Shaping a minibinder against a DUF6455 protein

The target is a DUF6455 domain-containing protein from Alphaproteobacteria, and the sequence used may be one domain of it. Its binding site is mostly helical and mixes hydrophobic, polar and charged side chains.

Target sequence: MSFLDYLISVDARTALMGRMMQKLGVDRQLKTIPDHEAVTSRAVDRCRSCGHQDECAVWLDENEQPNDPPDYCRNRDLIARLQHAAGLR

Starting minibinder, 92 residues: LLEVIDRVLRAFREIKRELPGAADAVDRVILLLRPVRDKAESDREKLEGVEVVISSAERRRDRTSSPEEREAYERILSELRWLRREIERALQ

The two are predicted to dock like this:
């Protein structure tokens, strides 16, 4: 993978992850974590390893008020922890 | 050139402090600029990477409905365009 391909992939997965976190109500809670830049970077790397980019994008378009991420989402555990901290679970 | 990128990253963190409602917008741009600093192997790659970051910030600015995020992206773009010029000078 070229450096530019890597960077474009990071951009796309950051946007996708941001939409996921927003839809699941945890985007603000993520900003409260110490070292949230590193946490976000690792979450994006998990999203890049997922392989379900297109399926995830369709899911986000079709689900307006989801309570849980899709089963394939590799950020499920992070999202659950953020929802718990935010009082959503 | 790494020092110039580090100065821009510090400027982004100041924008985040000043515009906390845009913190996630700023963090997303930081996530793109850090690999340009850390992984680009040449000044040419750094230039190309900064152009990707600029394009991303422009798209995100244009899509946001938040005035605070729009202000953050405009300040981010000002810094990125300055950085692009510095890299261009280094390449001549």
């Amino acid at each position: 993978m070229s450096f530019l391909d890597y960077l474009i992939s990071v951009d796309a997965r950051t946007a996708l992850m941001g939409r996921m976190m927003q839809k699941l109500g945890v985007d603000r809670q993520l900003k409260t974590i110490p070292d949230h830049e590193a946490v976000t970077s690792r979450a994006v790397d998990r999203c890049r390893s997922c392989g379900h980019q297109d399926e995830c994008a369709v899911w986000l378009d079709e689900n307006e008020q989801p309570n849980d991420p899709p089963d394939y989402c590799r950020n499920r555990d992070l999202i659950a922890r953020l929802q718990h901290a935010a009082g959503l679970r | 050139l790494l020092e110039v990128i580090d100065r821009v990253l510090r400027a982004f963190r100041e924008i985040k402090r000043e515009l906390p409602g845009a913190a996630d917008a700023v963090d997303r741009v930081i996530l793109l600029l850090r690999p340009v600093r850390d992984k680009a192997e040449s000044d040419r790659e750094k230039l190309e990477g900064v152009e990707v970051v600029i394009s991303s910030a422009e798209r995100r600015r244009d899509r946001t409905s938040s005035p605070e995020e729009r202000e953050a992206y405009e300040r981010i773009l000002s810094e990125l365009r300055w950085l692009r010029r510095e890299i261009e000078r280094a390449l001549q």

Every structure and every effect on binding described here comes from computational prediction rather than measurement. Each step makes a substitution in the current lead, the best design so far.

Problem: Would swapping the starting design for the Arg59 to Asn variant improve predicted binding?

Solution: No, it is a lateral change, and the current lead stays. Arg59, on binder helix 3, forms a salt bridge with target Asp11, while the shorter, neutral Asn makes no lasting contact. Binder Asp27 also loses its hydrogen bond to target His36. The bridge may be dispensable because binder Ser56 and Arg60 also engage Asp11.

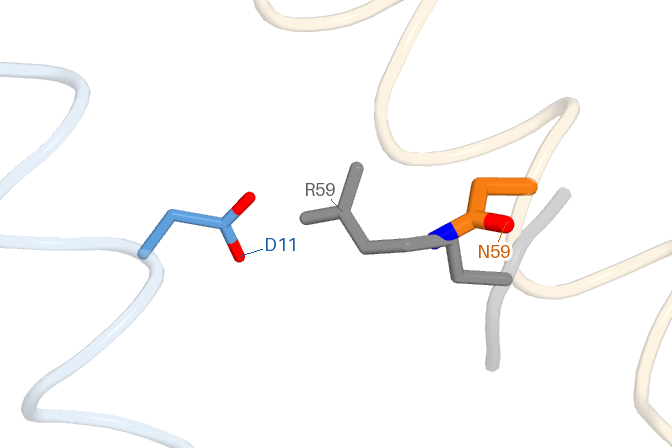
Arg59 to Asn beside target Asp11, with the old side chain gray, the new one orange and the target residue blue. Here and below, any dashes link polar atoms that lie close in one sampled model; some don't hold up in repeat predictions, and the text doesn't count them.

Problem: Should I expect Glu48 to Phe to leave binding intact, or change it?

Solution: Expect a large change for the worse. Glu48, on binder helix 3, rests against target Leu4, but with Phe the binder cannot be placed reliably. The ring may fit poorly, though there are no dependable contacts to confirm this.

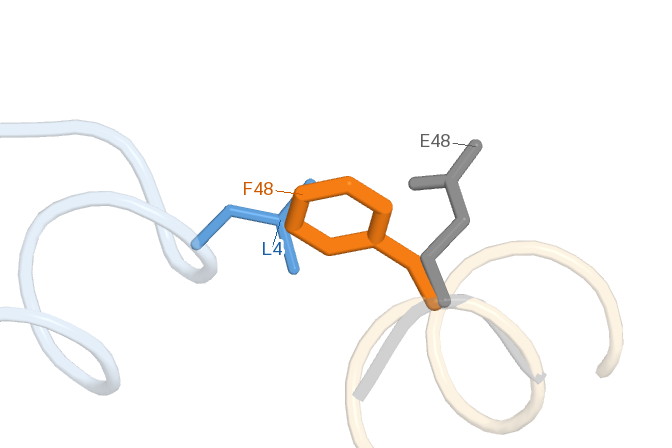
Glu48 to Phe near target Leu4, with the variant laid onto the earlier pose.

Problem: Does Arg60 to Ile improve predicted recognition of the target?

Solution: No, predicted recognition is about the same, so Arg stays. This helix 3 arginine forms a salt bridge with target Asp11 and hydrogen-bonds to its backbone. Ile does neither, and the bond from binder Asp27 to target His36 also goes. Binder Arg28 may compensate, leaving target Thr14 to pair with Asp11 and touch Ala15.

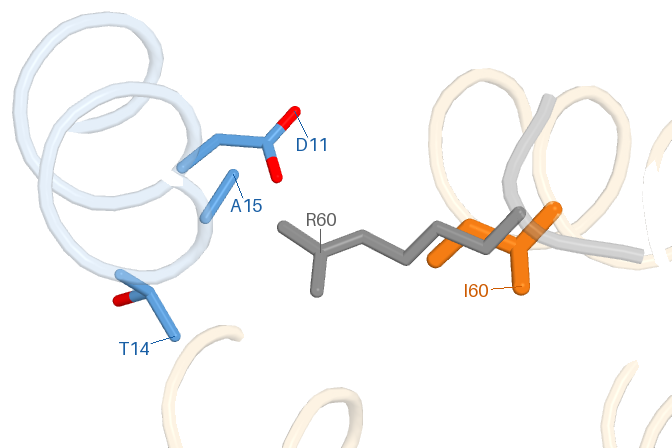
Arg60 to Ile with target Asp11, Thr14 and Ala15.

Problem: Should the Ala11 to Ser variant bind worse than the current lead?

Solution: No, it is predicted to bind about as well, and is not carried forward. Neither side chain at this helix 1 position holds a contact with the target, which probably explains the indifference. Elsewhere, binder Val36 gains contact with target Leu7, while binder Lys16 loses its salt bridge to target Glu37 and binder Asp27 its bond to target His36.

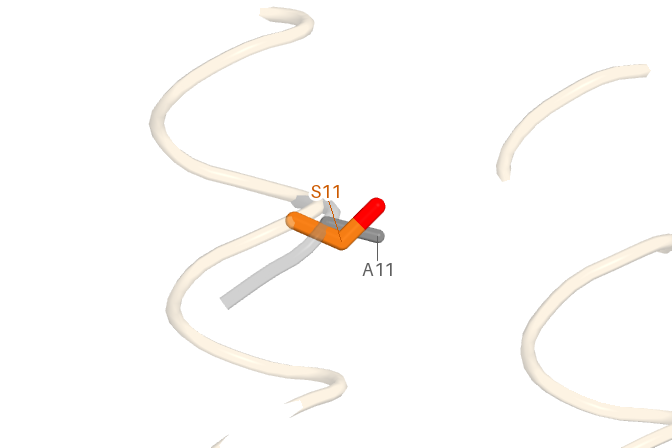
Ala11 to Ser, with no target residue close enough to be drawn.

Problem: How does predicted binding shift, if at all, with Ala40 to Met?

Solution: The prediction shifts sharply downward. Ala40 sits in a binder loop against target Phe3, and the Met variant has no trustworthy bound arrangement. A space that suits a methyl group may be too tight for a long side chain.

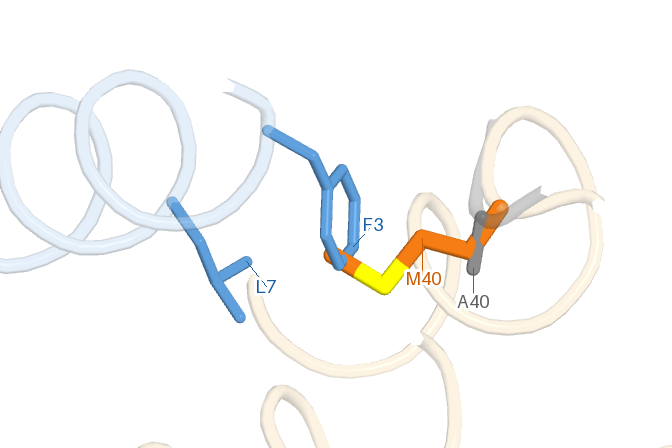
Ala40 to Met near target Phe3 and Leu7, with the variant laid onto the earlier pose.

Problem: Would the Pro35 to Ile variant improve on the current lead?

Solution: No, the predicted change is lateral, and Pro stays. Pro35, on binder helix 2, lies against target Tyr6 and Leu7. Ile keeps both and adds Val10, while binder Leu31 and Val36 gain hydrophobic contacts. These gains may be offset farther along, where binder Asp24 leaves target Lys31 and binder Asp27 loses its bond to target His36.

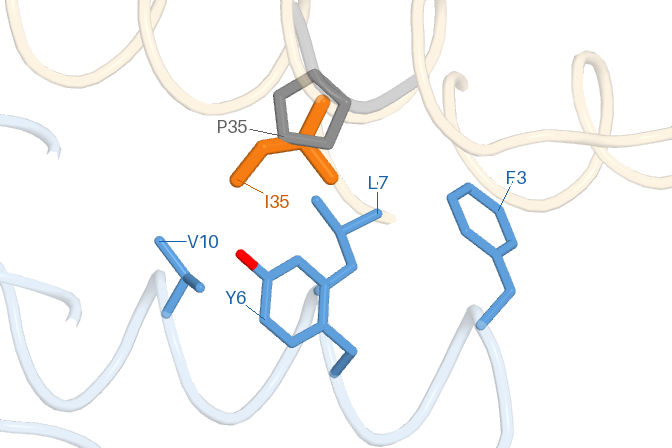
Pro35 to Ile with target Phe3, Tyr6, Leu7 and Val10.

Problem: Should I expect Lys16 to Ala to preserve binding, or alter it?

Solution: Expect a change for the better, making this the current lead. Lys16, on binder helix 1, touches and hydrogen-bonds to target His36 and forms a salt bridge with Glu37. Ala gives all this up, but binder Arg34 now pairs with Glu37. Binder Asp27 loses its His36 bond yet no longer sits close to the like charge of Glu37. The new pairing and reduced repulsion may outweigh the losses.

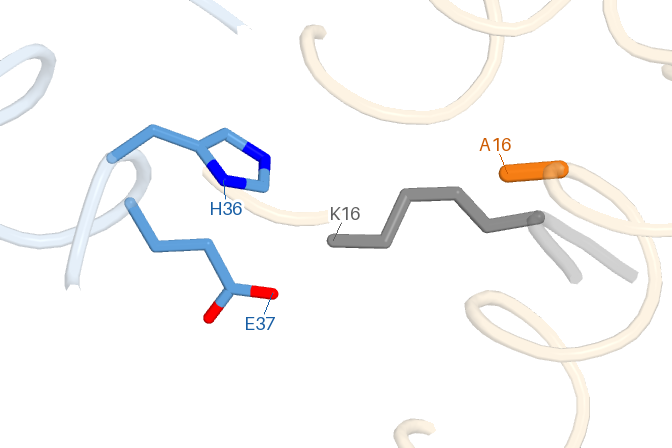
Lys16 to Ala with target His36 and Glu37.

Problem: Does Leu32 to Tyr confer better predicted recognition?

Solution: No, predicted recognition worsens greatly. Leu32, on binder helix 2, nestles among target Leu7, Val10 and Asp11, whereas Tyr leaves the binder's placement uncertain. A rigid ring with a polar tip is plausibly too large for this spot.

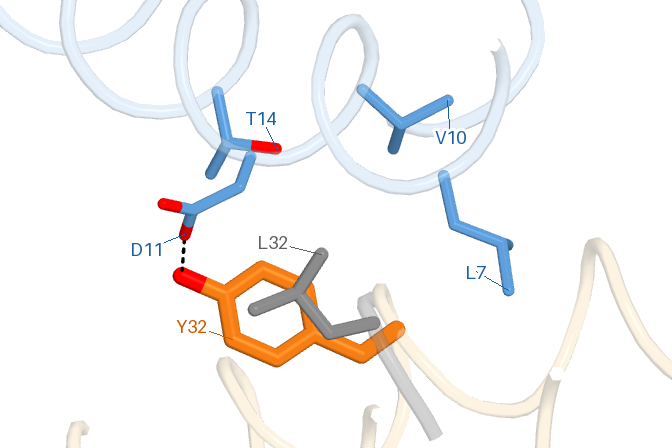
Leu32 to Tyr with target Leu7, Val10, Asp11 and Thr14.

Problem: In deciding what to keep, should we expect the binder's Asp27 to Trp variant to bind worse than the current lead?

Solution: Yes, it is predicted to bind worse. In the current lead, this helix 2 aspartate forms a salt bridge with target Lys31. Trp spreads over target Lys31, His36 and Glu37, but covering these polar side chains apparently does not repay the lost charge pairing.

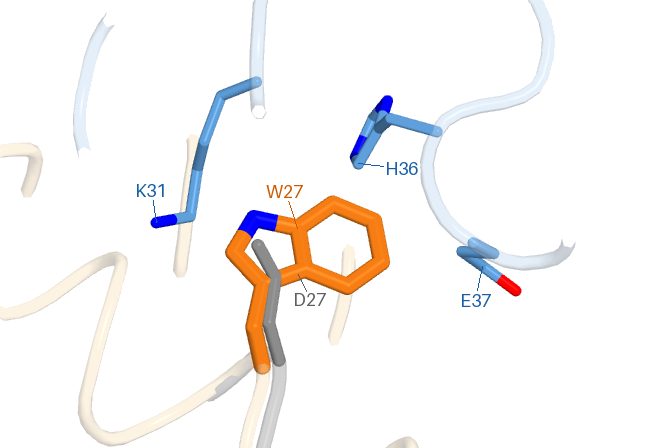
Binder Asp27 to Trp with target Lys31, His36 and Glu37.

Problem: Can you tell me whether predicted binding moves with Glu48 to Val?

Solution: The prediction moves downward. The binder adopts a different pose, with its residue 48 meeting target Ser41 and Val44 instead of Leu4. Since both Phe and Val do worse here, bulk alone is an unlikely cause. Glu may help set the orientation, its stem touching Leu4 and its charged tip favoring water.

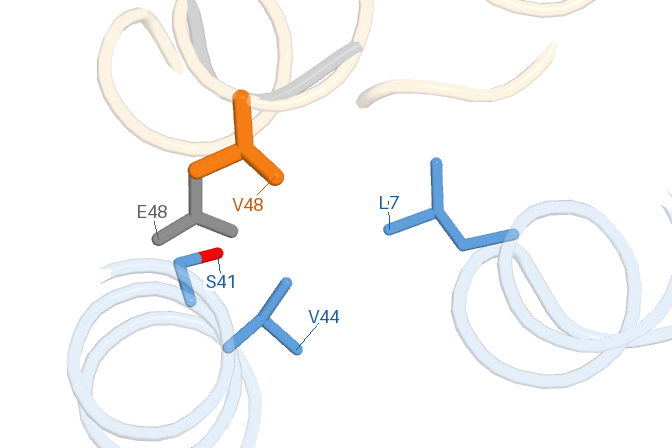
Glu48 to Val near target Leu7, Ser41 and Val44, with the old binder laid onto the new pose.

Problem: Would trading the current lead for the Val36 to Arg variant be an improvement?

Solution: No, it is a large predicted setback. Val36, on binder helix 2, touches target Phe3, and no convincing complex emerges with Arg. A long, charged side chain probably suits this hydrophobic patch poorly.

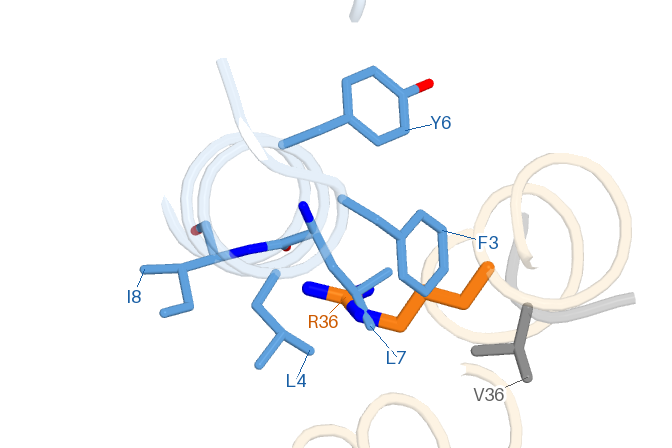
Val36 to Arg near target Phe3, Leu4, Tyr6, Leu7 and Ile8, with the variant laid onto the earlier pose.

Problem: Is Asp24 to Leu expected to leave binding as it is, or change it?

Solution: It is expected to change it greatly for the better, and becomes the current lead. Asp24, on binder helix 2, pairs with target Lys31 but lies near the negative charge of target Asp27. Leu instead lies against target Asp27, Leu30 and Lys31, probably replacing repulsion with useful nonpolar contact. Binder Gly21 gains a backbone hydrogen bond to target Lys31, and the binder's own Asp27 trades its Lys31 bridge for contact and a hydrogen bond with target His36. Binder Arg34 loses its bridge to target Glu37.

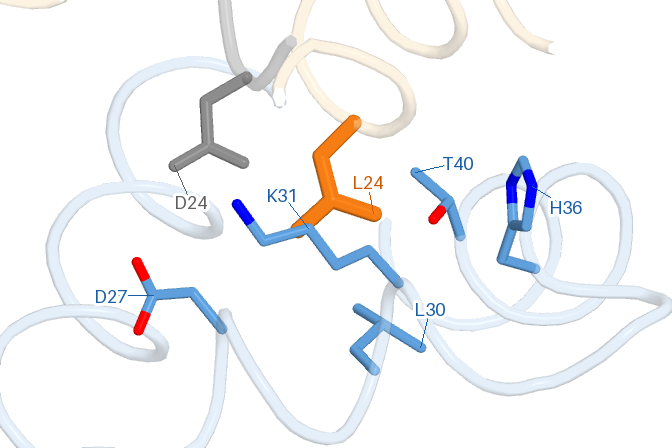
Asp24 to Leu with target Asp27, Leu30, Lys31, His36 and Thr40.

Problem: Is Glu45 to Arg predicted to improve recognition of the target?

Solution: No, predicted recognition is far worse. Glu45, on binder helix 3, leans on target Phe3. With Arg the binder sits differently, and this residue touches target Val10 and makes a backbone hydrogen bond with Tyr6. The reversed charge or extra length may disfavor the earlier orientation, but the contacts do not say which.

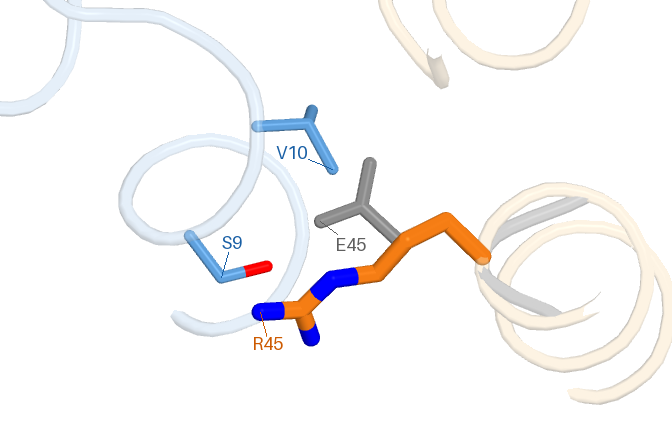
Glu45 to Arg near target Ser9 and Val10, with the old binder laid onto the new pose.

Problem: Should the binder's Arg28 to Phe variant bind worse than the current lead?

Solution: No, it is predicted to bind better, and becomes the current lead. Arg at this helix 2 position touches only target Thr14. Phe also reaches Met17, Gly18, Thr40 and Val44, suggesting that the ring fills a largely nonpolar hollow. Binder Leu24 gains target Met21, binder Asp27 hydrogen-bonds to target Thr40, and binder Arg34 regains target Glu37, although binder Gly21 and Leu24 let go of target Lys31.

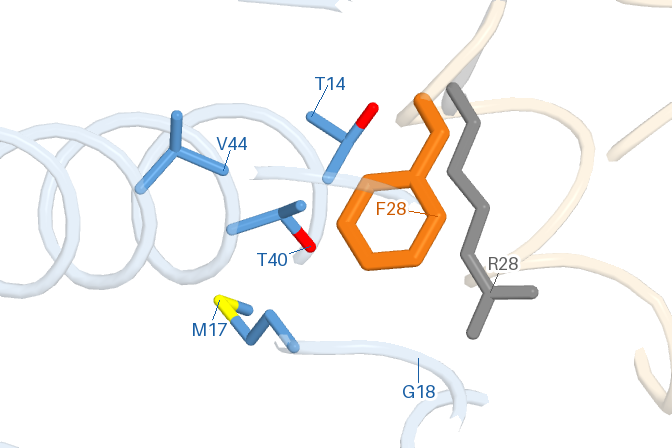
Binder Arg28 to Phe with target Thr14, Met17, Gly18, Thr40 and Val44.

Problem: Which way, if any, does predicted binding shift with binder Asp27 to Lys?

Solution: The prediction falls steeply. Asp now hydrogen-bonds to target His36 and Thr40 and touches both, along with Glu37. A positive charge might seem attractive beside Glu37, yet Lys engages only His36. Binder Ala23, Phe28 and Ile30 also lose touch with target His36, Val44 and Glu37, respectively. Local fit seems to matter more than simple charge matching.

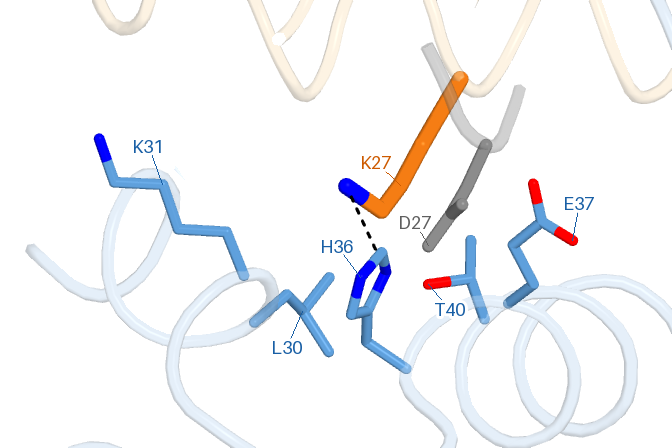
Binder Asp27 to Lys with target Leu30, Lys31, His36, Glu37 and Thr40.

Problem: Would replacing the current lead with its Asp27 to Glu variant improve predicted binding?

Solution: No, it is a predicted setback. Glu keeps the hydrogen bonds to target His36 and Thr40 and also bonds to the Glu37 backbone. However, binder Ala23, Leu24 and Phe28 lose contact with target His36, Leu30 and Val44, respectively. The extra methylene may hold the surfaces apart, consistent with the larger Trp and Lys also doing worse than Asp.

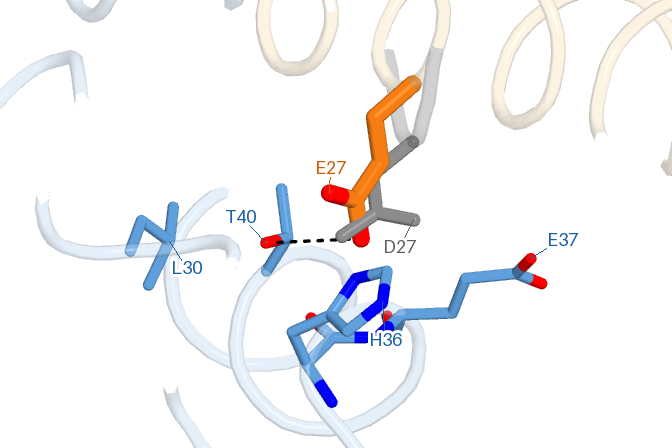
Binder Asp27 to Glu with target Leu30, His36, Glu37 and Thr40.

The best design overall carries Lys16 to Ala, Asp24 to Leu and Arg28 to Phe. It is predicted to bind far better than the start, with a confidently modelled interface.

Final sequence: LLEVIDRVLRAFREIARELPGAALAVDFVILLLRPVRDKAESDREKLEGVEVVISSAERRRDRTSSPEEREAYERILSELRWLRREIERALQ

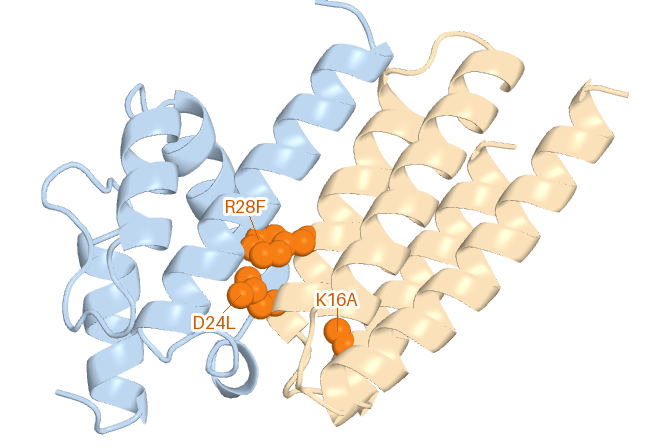
The whole final complex, with the target pale blue, the binder pale orange and the side chains that differ from the start as orange spheres.

The predictions favor an interface carried by binder helix 2, with Leu at 24 against target Met21 and Leu30, Phe at 28 between target Thr14 and Val44, and a short Asp at 27 bonding to target His36 and Thr40. Ala is preferred to Lys at binder position 16, with binder Arg13 and Arg34 pairing with target Glu37.

Around target Phe3, Leu4 and Leu7, the predictions favor keeping the binder's aliphatic Leu32, Val36 and Ala40, along with Glu45 and Glu48. Binder positions 11, 35, 59 and 60 each tolerate the one substitution tried. The changes to avoid, on this evidence, are larger side chains at binder positions 27, 32, 36 and 40, an acid at 24, Arg at 45 and hydrophobic replacements at 48.